# Substitutions in a minibinder designed against an XRE-family transcriptional regulator

The target was a transcriptional regulator with an XRE-family HTH domain from Microbacteriaceae.

Target sequence: MSEKDRLMDDASQATASTRPERLWRHLVGEQLRGIRTERGETLRDVAARAAVSPQYLSEIERGHKEPSSEILAALGESLDTTLLDLTNGVADRLRSATASRGEFTLAA

Starting binder sequence: MKKKRKKRKKFFYKIFRKLGDPLLLAFIQFLDFIDEIIEEEEGKGETPIVKLLEDIEDDIYEMGLQFIAQNKEMKKELEKLN

Predicted structure:
């Protein structure tokens, strides 16, 4: 494990009173859920194709679990999308989240 | 290549260590995630995909810098690092 990874782990523990896990996990989960629901597919069908349990996929979509890059690739394949498209979608959601933060600061 | 990506994130880590902003952590985690994907695709010899992923990583890094610049406390910390 690199020093960078330990610093991130330590920082997450030190700021547990904030909601850092919610923001990142929710951005990823919302992107996946959005694609699945647009396709009209069930958790069961998508999870089966990605070789994960429906419960695990549900937890990822709700931001309770963070998928590895390998799991995200498998979910993307199941949803007939690419890691590139998934990554861009999450980046767009992050962009929106930071824009909302700036609006609140200015509107204070 | 890993060393270059680590250097780019150094400012984000230093600011996060001091201020603990959850959105800044999300940027750091996303950059780390993309680094993992790029390393995996480099290992496969997928040069076109790697270049596209690097473009996305650059965009996320720029978003992170703009986010820092728009926050008074984070901007002050970034200026101390220069």
């Amino acid at each position: 494990m690199s020093e960078k990874d330990r610093l991130m782990d330590d920082a997450s523990q030190a700021t547990a009173s904030t909601r850092p896990e919610r923001l990142w996990r929710h951005l990823v989960g919302e992107q996946l859920r959005g694609i699945r629901t647009e396709r009209g597919e069930t958790l069961r069908d998508v999870a089966a194709r990605a070789a994960v349990s429906p419960q695990y996929l549900s937890e990822i979509e709700r931001g309770h679990k963070e998928p590895s890059s390998e799991i995200l690739a498998a979910l993307g394949e199941s949803l007939d999308t690419t890691l590139l498209d998934l990554t861009n979608g999450v980046a767009d959601r992050l962009r929106s989240a930071t824009a909302s933060r700036g609006e609140f600061t200015l509107a204070a | 290549m890993k060393k270059k990506r680590k250097k780019r994130k150094k400012f984000f880590y230093k600011i996060f260590r001091k201020l603990g902003d959850p959105l800044l952590l999300a940027f750091i985690q996303f950059l780390d995630f993309i680094d993992e994907i790029i390393e995996e695709e480099e290992g496969k010899g997928e040069t076109p995909i790697v270049k596209l992923l690097e473009d996305i990583e650059d965009d996320i890094y720029e978003m992170g810098l703009q986010f820092i610049a728009q926050n008074k406390e984070m901007k002050k910390e970034l200026e101390k690092l220069n």

All structures and effects described here were predicted by modelling, and none was measured experimentally.

(1) The variant P22F/Q29M/L52M had lower predicted affinity than the starting binder, which remained the parent sequence. In the binder's second helix, P22 had rested against target P20 and Q29 against target W24, while L52, in the third helix, had met target L84. The variant could not be placed reliably on the target, so its contacts were unknown. Proline often suits the beginning of a helix, and its loss may have mattered, but the substitutions could not be separated.

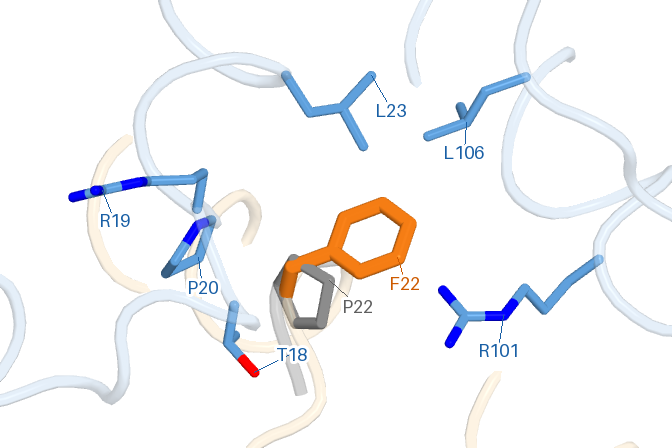
P22F near target P20, L23 and R101, with the old side chain in gray, the new one in orange and target residues in blue. Only one of the repeated predictions is pictured each time, with dashes for its possible hydrogen bonds; the text goes by what most predictions agree on, which may be fewer bonds.

(2) G20K left predicted affinity essentially unchanged and was not kept. Neither glycine nor lysine at this binder loop position made a lasting contact with the target, which probably explained why the added length and charge mattered so little.

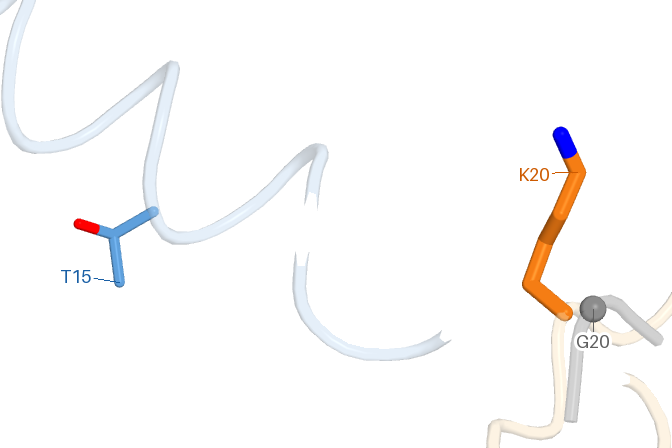
G20K shown with target T15.

(3) For F27L/E40I/L53K, the predicted effect was strongly negative. Binder F27 had lain against target L94 and T98, and binder L53 against target L84, whereas binder E40 had sat near the like charge of target E70. No dependable binding geometry emerged. Any relief from removing that acid was perhaps outweighed by shrinking an aromatic contact and putting a charge beside a target leucine.

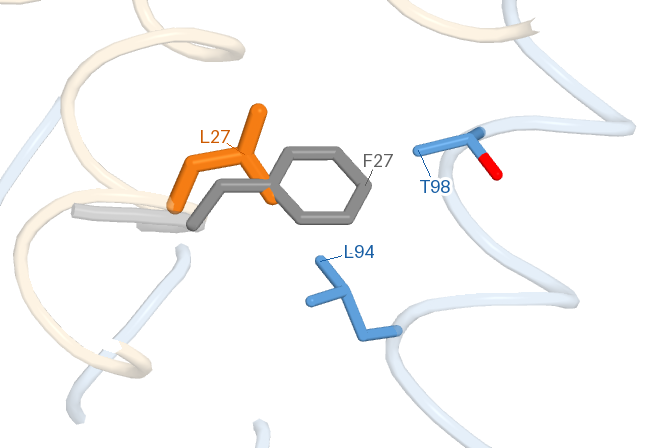
F27L with target L94 and T98, the variant overlaid on the earlier design's pose.

(4) L23S greatly underperformed the parent sequence in silico. The binder's leucine, near the beginning of the second helix, had reached target L23, A97, T98 and R101, and with serine the model found no convincing complex. Because this was the only substitution, it suggested that the site needed more nonpolar surface than a small hydroxyl-bearing side chain could supply.

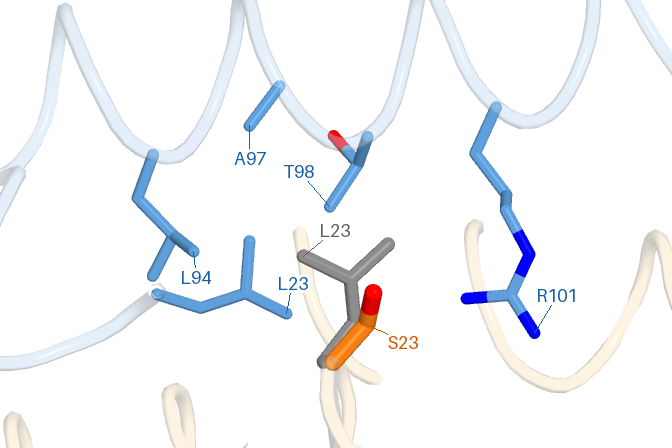
L23S among target L23, A97, T98 and R101, the variant overlaid on the earlier design's pose.

(5) With L23Y, predicted affinity was higher, and the variant became the parent sequence. Tyrosine retained the leucine's contacts with target L23, A97, T98 and R101, and binder A26 now also touched target L23. The broad ring probably filled the site more completely, and aromatic faces can lie favorably along an arginine side chain. Together with L23S, this pointed to a preference for bulk and nonpolar surface.

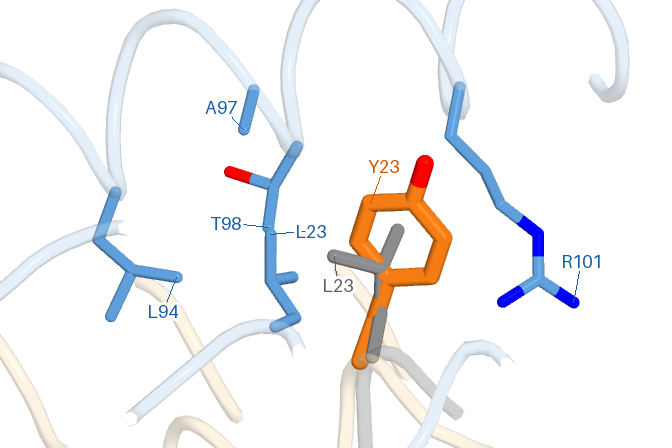
L23Y among target L23, A97, T98 and R101.

(6) K2S/D59R had a negative predicted effect and was set aside. Position 2, in the binder's first helix, had no persistent target contact before or after. In the third helix, D59 had also lacked one, while the longer arginine formed a hydrogen bond to target N88. The contacts did not explain the decline, and neither substitution could be singled out.

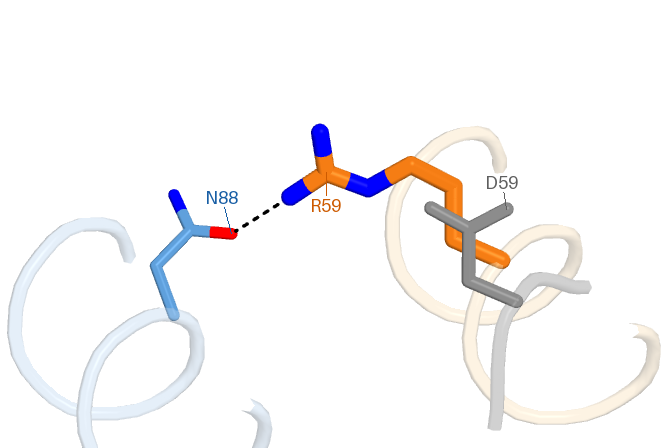
D59R beside target N88.

(7) Q29A/E36Q underperformed the parent sequence in silico. Alanine at binder position 29 still touched target W24, although with less surface to offer than glutamine. Further along the second helix, binder E36 had lain against target S69 and hydrogen-bonded to it, whereas glutamine only grazed that serine. A carboxylate is generally a stronger hydrogen-bond acceptor than an amide, so either substitution could have contributed.

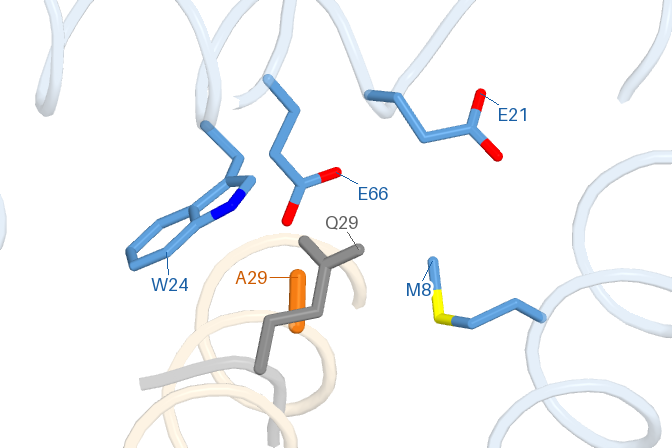
Q29A with target E21, W24 and E66.

(8) Predicted affinity was much higher for Q29K/F33L, which replaced the parent sequence. Binder K29 preserved the contact with target W24 and added a salt bridge to E66 in a target loop. Lysine suited this setting, since its hydrocarbon stem can lie along a ring while its charged tip reaches an acid. One turn away, binder L33 kept the phenylalanine's contacts with target W24 and L72 and also met target S69. The salt bridge was a plausible source of the gain, but neither substitution was tried alone.

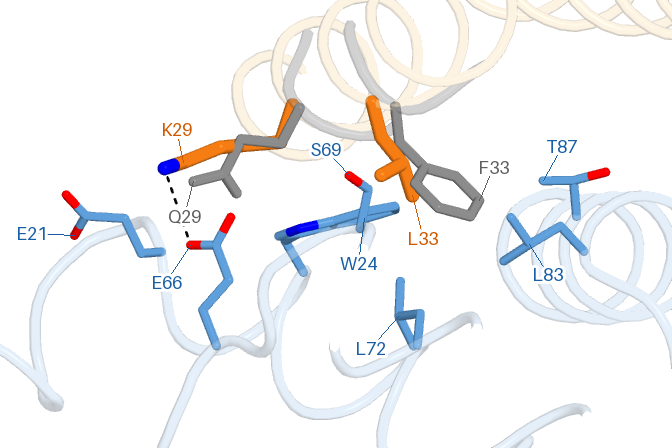
Q29K and F33L with target W24, E66, S69 and L72.

(9) I56L/D59R/N71D outperformed the parent sequence in silico and was carried forward. In the binder's third helix, position 56 shifted its contact from target N88 to T87, and R59 again hydrogen-bonded to target N88. In the following loop, N71 had made no stable contact, but aspartate formed a salt bridge with target R101. Binder M63 also gained a contact with target L94. Since D59R had appeared in the unfavorable variant 6, its hydrogen bond did not guarantee a benefit, and the gain could be credited only to the combination.

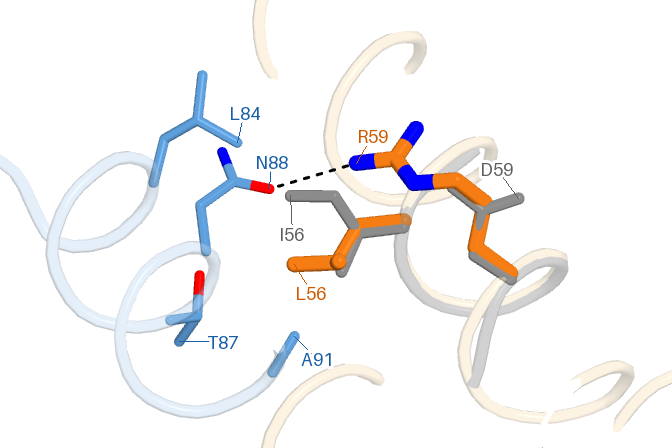
I56L and D59R with target L84, T87, N88 and A91.

(10) The predicted effect of L25H/A26I/D71Y was strongly negative. Binder L25 had covered target P20 and E21, binder A26 had fitted against target L23 and W24, and binder D71 had paired with target R101. The variant's position on the target was too uncertain to interpret. A branched isoleucine may have crowded the space that alanine occupied, although the more polar histidine and the removal of the acid were also possible causes.

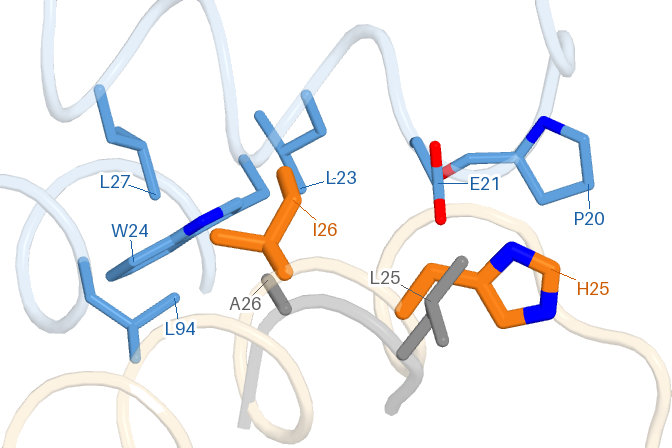
L25H and A26I near target P20, E21, L23 and W24, the variant overlaid on the earlier design's pose.

(11) L25T/F67Y/M74L lowered predicted affinity. Binder T25 still met target P20 and E21, and Y67, in the third helix, met target T98 and R101 as phenylalanine had. In the binder's fourth helix, M74 had only brushed target R101, and leucine made no regular contact. With so little change in partners, the contacts offered no clear explanation.

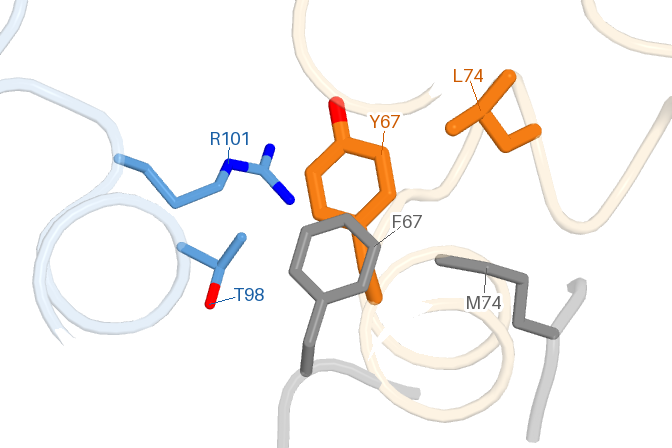
F67Y and M74L with target T98 and R101.

(12) L25V/L53Q/Q70Y underperformed in silico by a wide margin. Binder L25 had contacted target P20 and E21, and binder L53 had contacted target L84, while Q70, late in the third helix, had no consistent partner. The model could not settle on a trustworthy complex. As in variant 3, a polar side chain replaced L53, which raised suspicion about that position without isolating it.

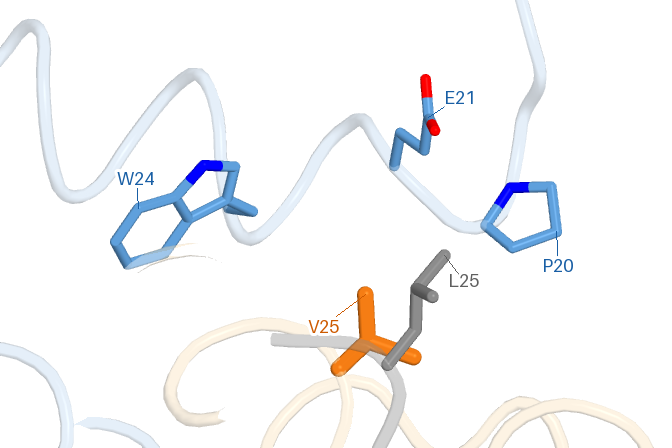
L25V near target P20, E21 and W24, the variant overlaid on the earlier design's pose.

(13) For L25T/F30L, predicted affinity was much lower. Binder T25 stayed against target P20 and E21. In the middle of the second helix, F30 had spanned target W24, T87, V90 and A91, but leucine no longer reached T87. Binder A26 and I34 gained contacts with target L94 and T87, respectively. However, binder L33 lost target S69, binder L52 lost target L84, and the hydrogen bond from binder R59 to target N88 disappeared. These scattered changes suggested that the binder had shifted on the target.

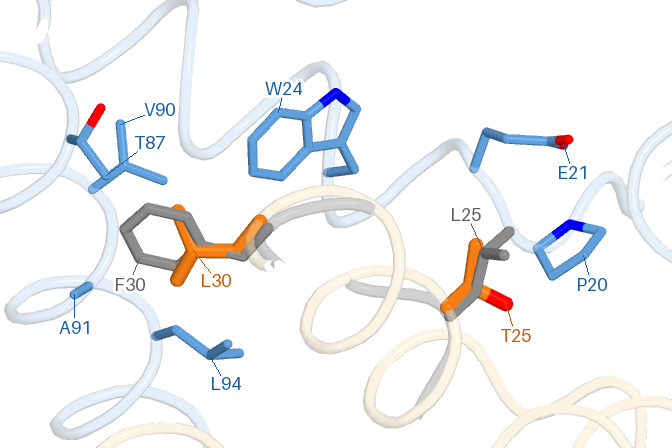
L25T and F30L with target P20, E21, W24, T87, V90 and A91, the old binder overlaid on the new pose.

(14) On its own, L25T had a negative predicted effect. Threonine kept the contacts with target P20 and E21, but the distant binder M63 lost its contact with target L94. Being shorter, more polar and less favorable in helices than leucine, threonine probably covered the target's proline less well. This substitution could have accounted for the decline in variant 11, but not for the whole of the larger one in variant 13.

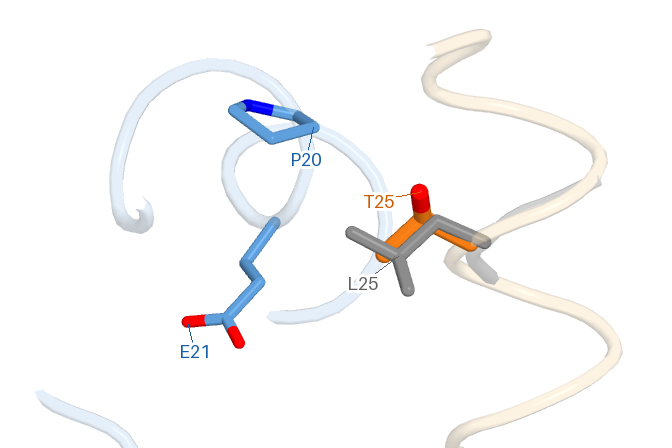
L25T beside target P20 and E21.

(15) P22F/Y23K/M74E fell far below the parent sequence in predicted affinity. The substitutions replaced the binder proline that met target P20, the tyrosine set among target L23, A97, T98 and R101, and the methionine at the fringe of target R101. No credible docked structure was obtained. Lysine lacked the ring's broad surface and would have brought a positive charge near the target's arginine, a likely penalty, though P22F had also featured in the unfavorable variant 1.

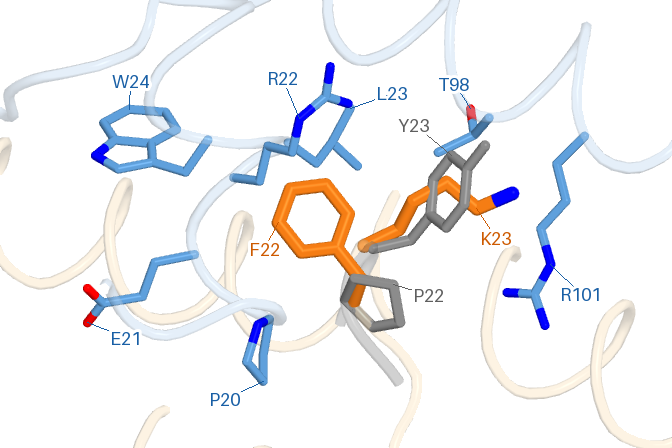
P22F and Y23K near target P20, L23, T98 and R101, the variant overlaid on the earlier design's pose.

(16) F30L alone had a roughly neutral predicted effect, and the parent sequence was retained. Leucine kept target W24, V90 and A91 but gave up T87, which binder I34 now touched. Binder A26 exchanged target L23 for L94, and binder M63 lost target L94. Neighboring residues thus appeared to compensate for the smaller hydrophobic side chain. Read with variants 13 and 14, this indicated that a substitution tolerated alone could be costly alongside another.

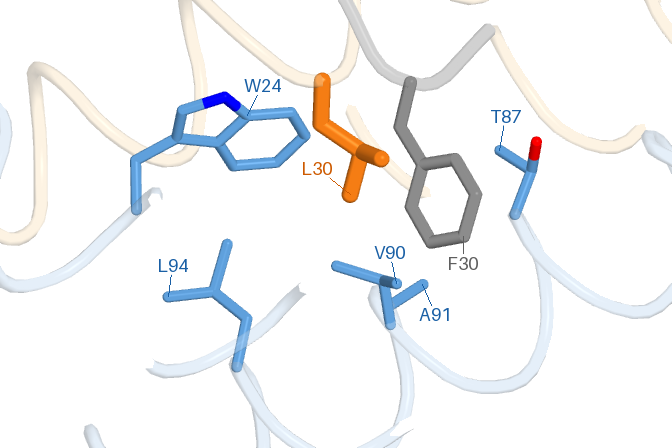
F30L among target W24, T87, V90, A91 and L94.

(17) L53A sharply reduced predicted affinity. The binder's leucine had nestled against target L84, which alanine could scarcely reach, and a new contact between binder I37 and target T87 did not make up the difference. With the lysine and glutamine variants, this implied a need for both size and hydrophobicity at position 53. The leucine may also have helped hold the binder's own helices together.

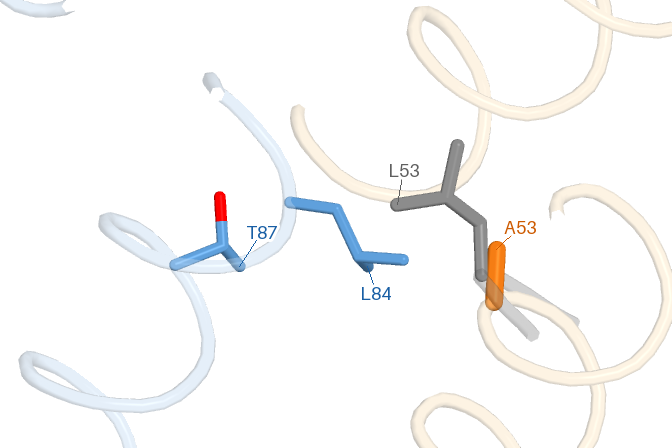
L53A with target L84 and T87.

(18) L53A/F67Y also greatly underperformed the parent sequence in silico. Binder A53 again made only marginal contact with target L84. Binder Y67 kept the contacts with target T98 and R101 and added a hydrogen bond to R101, while binder A26 lost target L23 and W24, and binder M63 lost target L94. The new bond did not rescue a loss that L53A alone had been sufficient to cause.

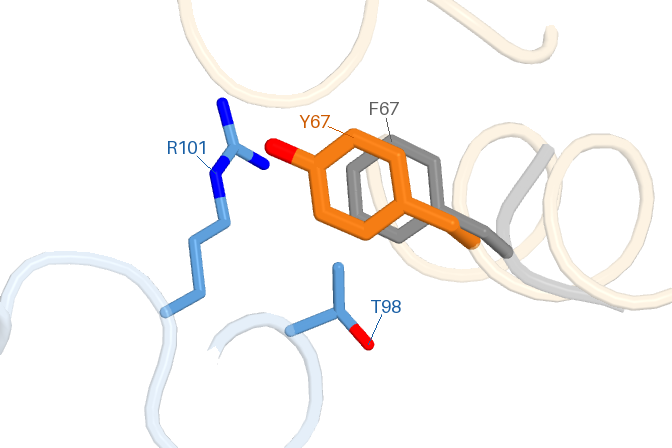
F67Y beside target T98 and R101.

(19) M63D/F67Y made little difference to predicted affinity and was not adopted. In the binder's third helix, M63 had lain against target L94 and R95, whereas aspartate formed a salt bridge with R95. Binder Y67 again contacted target T98 and R101 and hydrogen-bonded to the latter. Binder R59 traded its hydrogen bond to target N88 for a contact with target A91 and a salt bridge with target D92. Binder I60 lost target A91, and binder I34 gained target T87. The new polar interactions, which must compete with water, seemingly only balanced those given up.

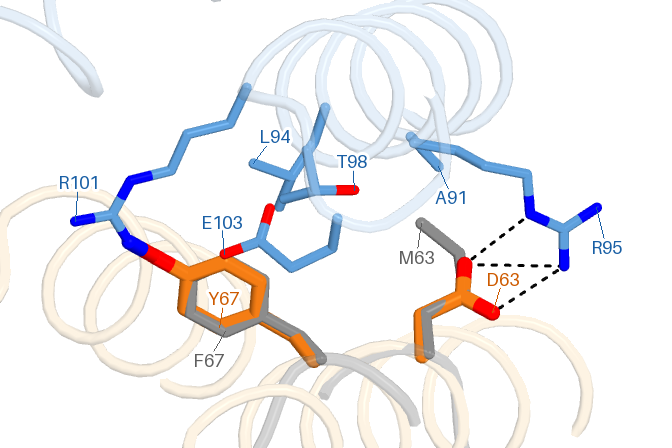
M63D and F67Y with target L94, R95, T98 and R101.

The best design overall was variant 9, which combined L23Y/Q29K/F33L/I56L/D59R/N71D. It had a confidently modelled interface and much higher predicted affinity than the starting binder.

Final binder sequence: MKKKRKKRKKFFYKIFRKLGDPYLLAFIKFLDLIDEIIEEEEGKGETPIVKLLEDLEDRIYEMGLQFIAQDKEMKKELEKLN

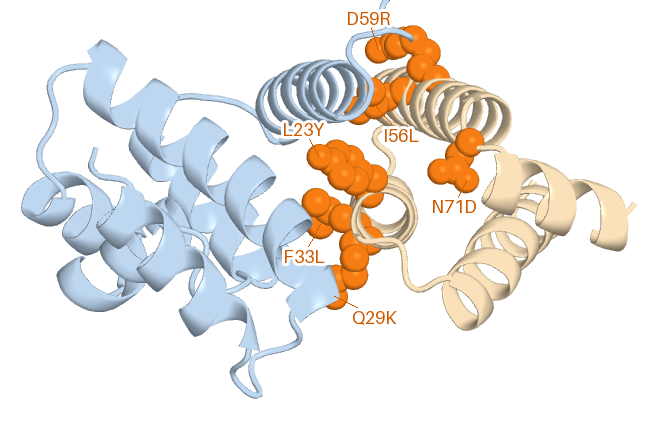
The whole final complex, with the target in pale blue, the binder in pale orange and side chains differing from the start as orange spheres.

The predictions favored a binder that covered the target's helical surface with nonpolar side chains from its second and third helices. The clearest preferences came from single substitutions in the binder: a large aromatic at position 23 for target L23, A97, T98 and R101, leucine at 53 for target L84, and leucine rather than threonine at 25 for target P20 and E21. Binder position 30, facing target W24, V90 and A91, accepted phenylalanine or leucine, provided that L25 was kept. Binder P22, A26, F27, L33 and L56 extended this surface, although their individual contributions were not isolated.

Around it, the predictions favored complementary polar groups, on evidence drawn from combined substitutions. Binder K29 paired with target E66, binder D71 joined the original D21 at target R101, and binder E36 and R59 hydrogen-bonded to target S69 and N88, respectively. The models argued against serine or lysine at binder position 23, against small or polar residues at 53, and against trimming positions 25 and 30 together. Additional hydrogen bonds and salt bridges did not reliably raise predicted affinity when nonpolar contacts were lost at the same time.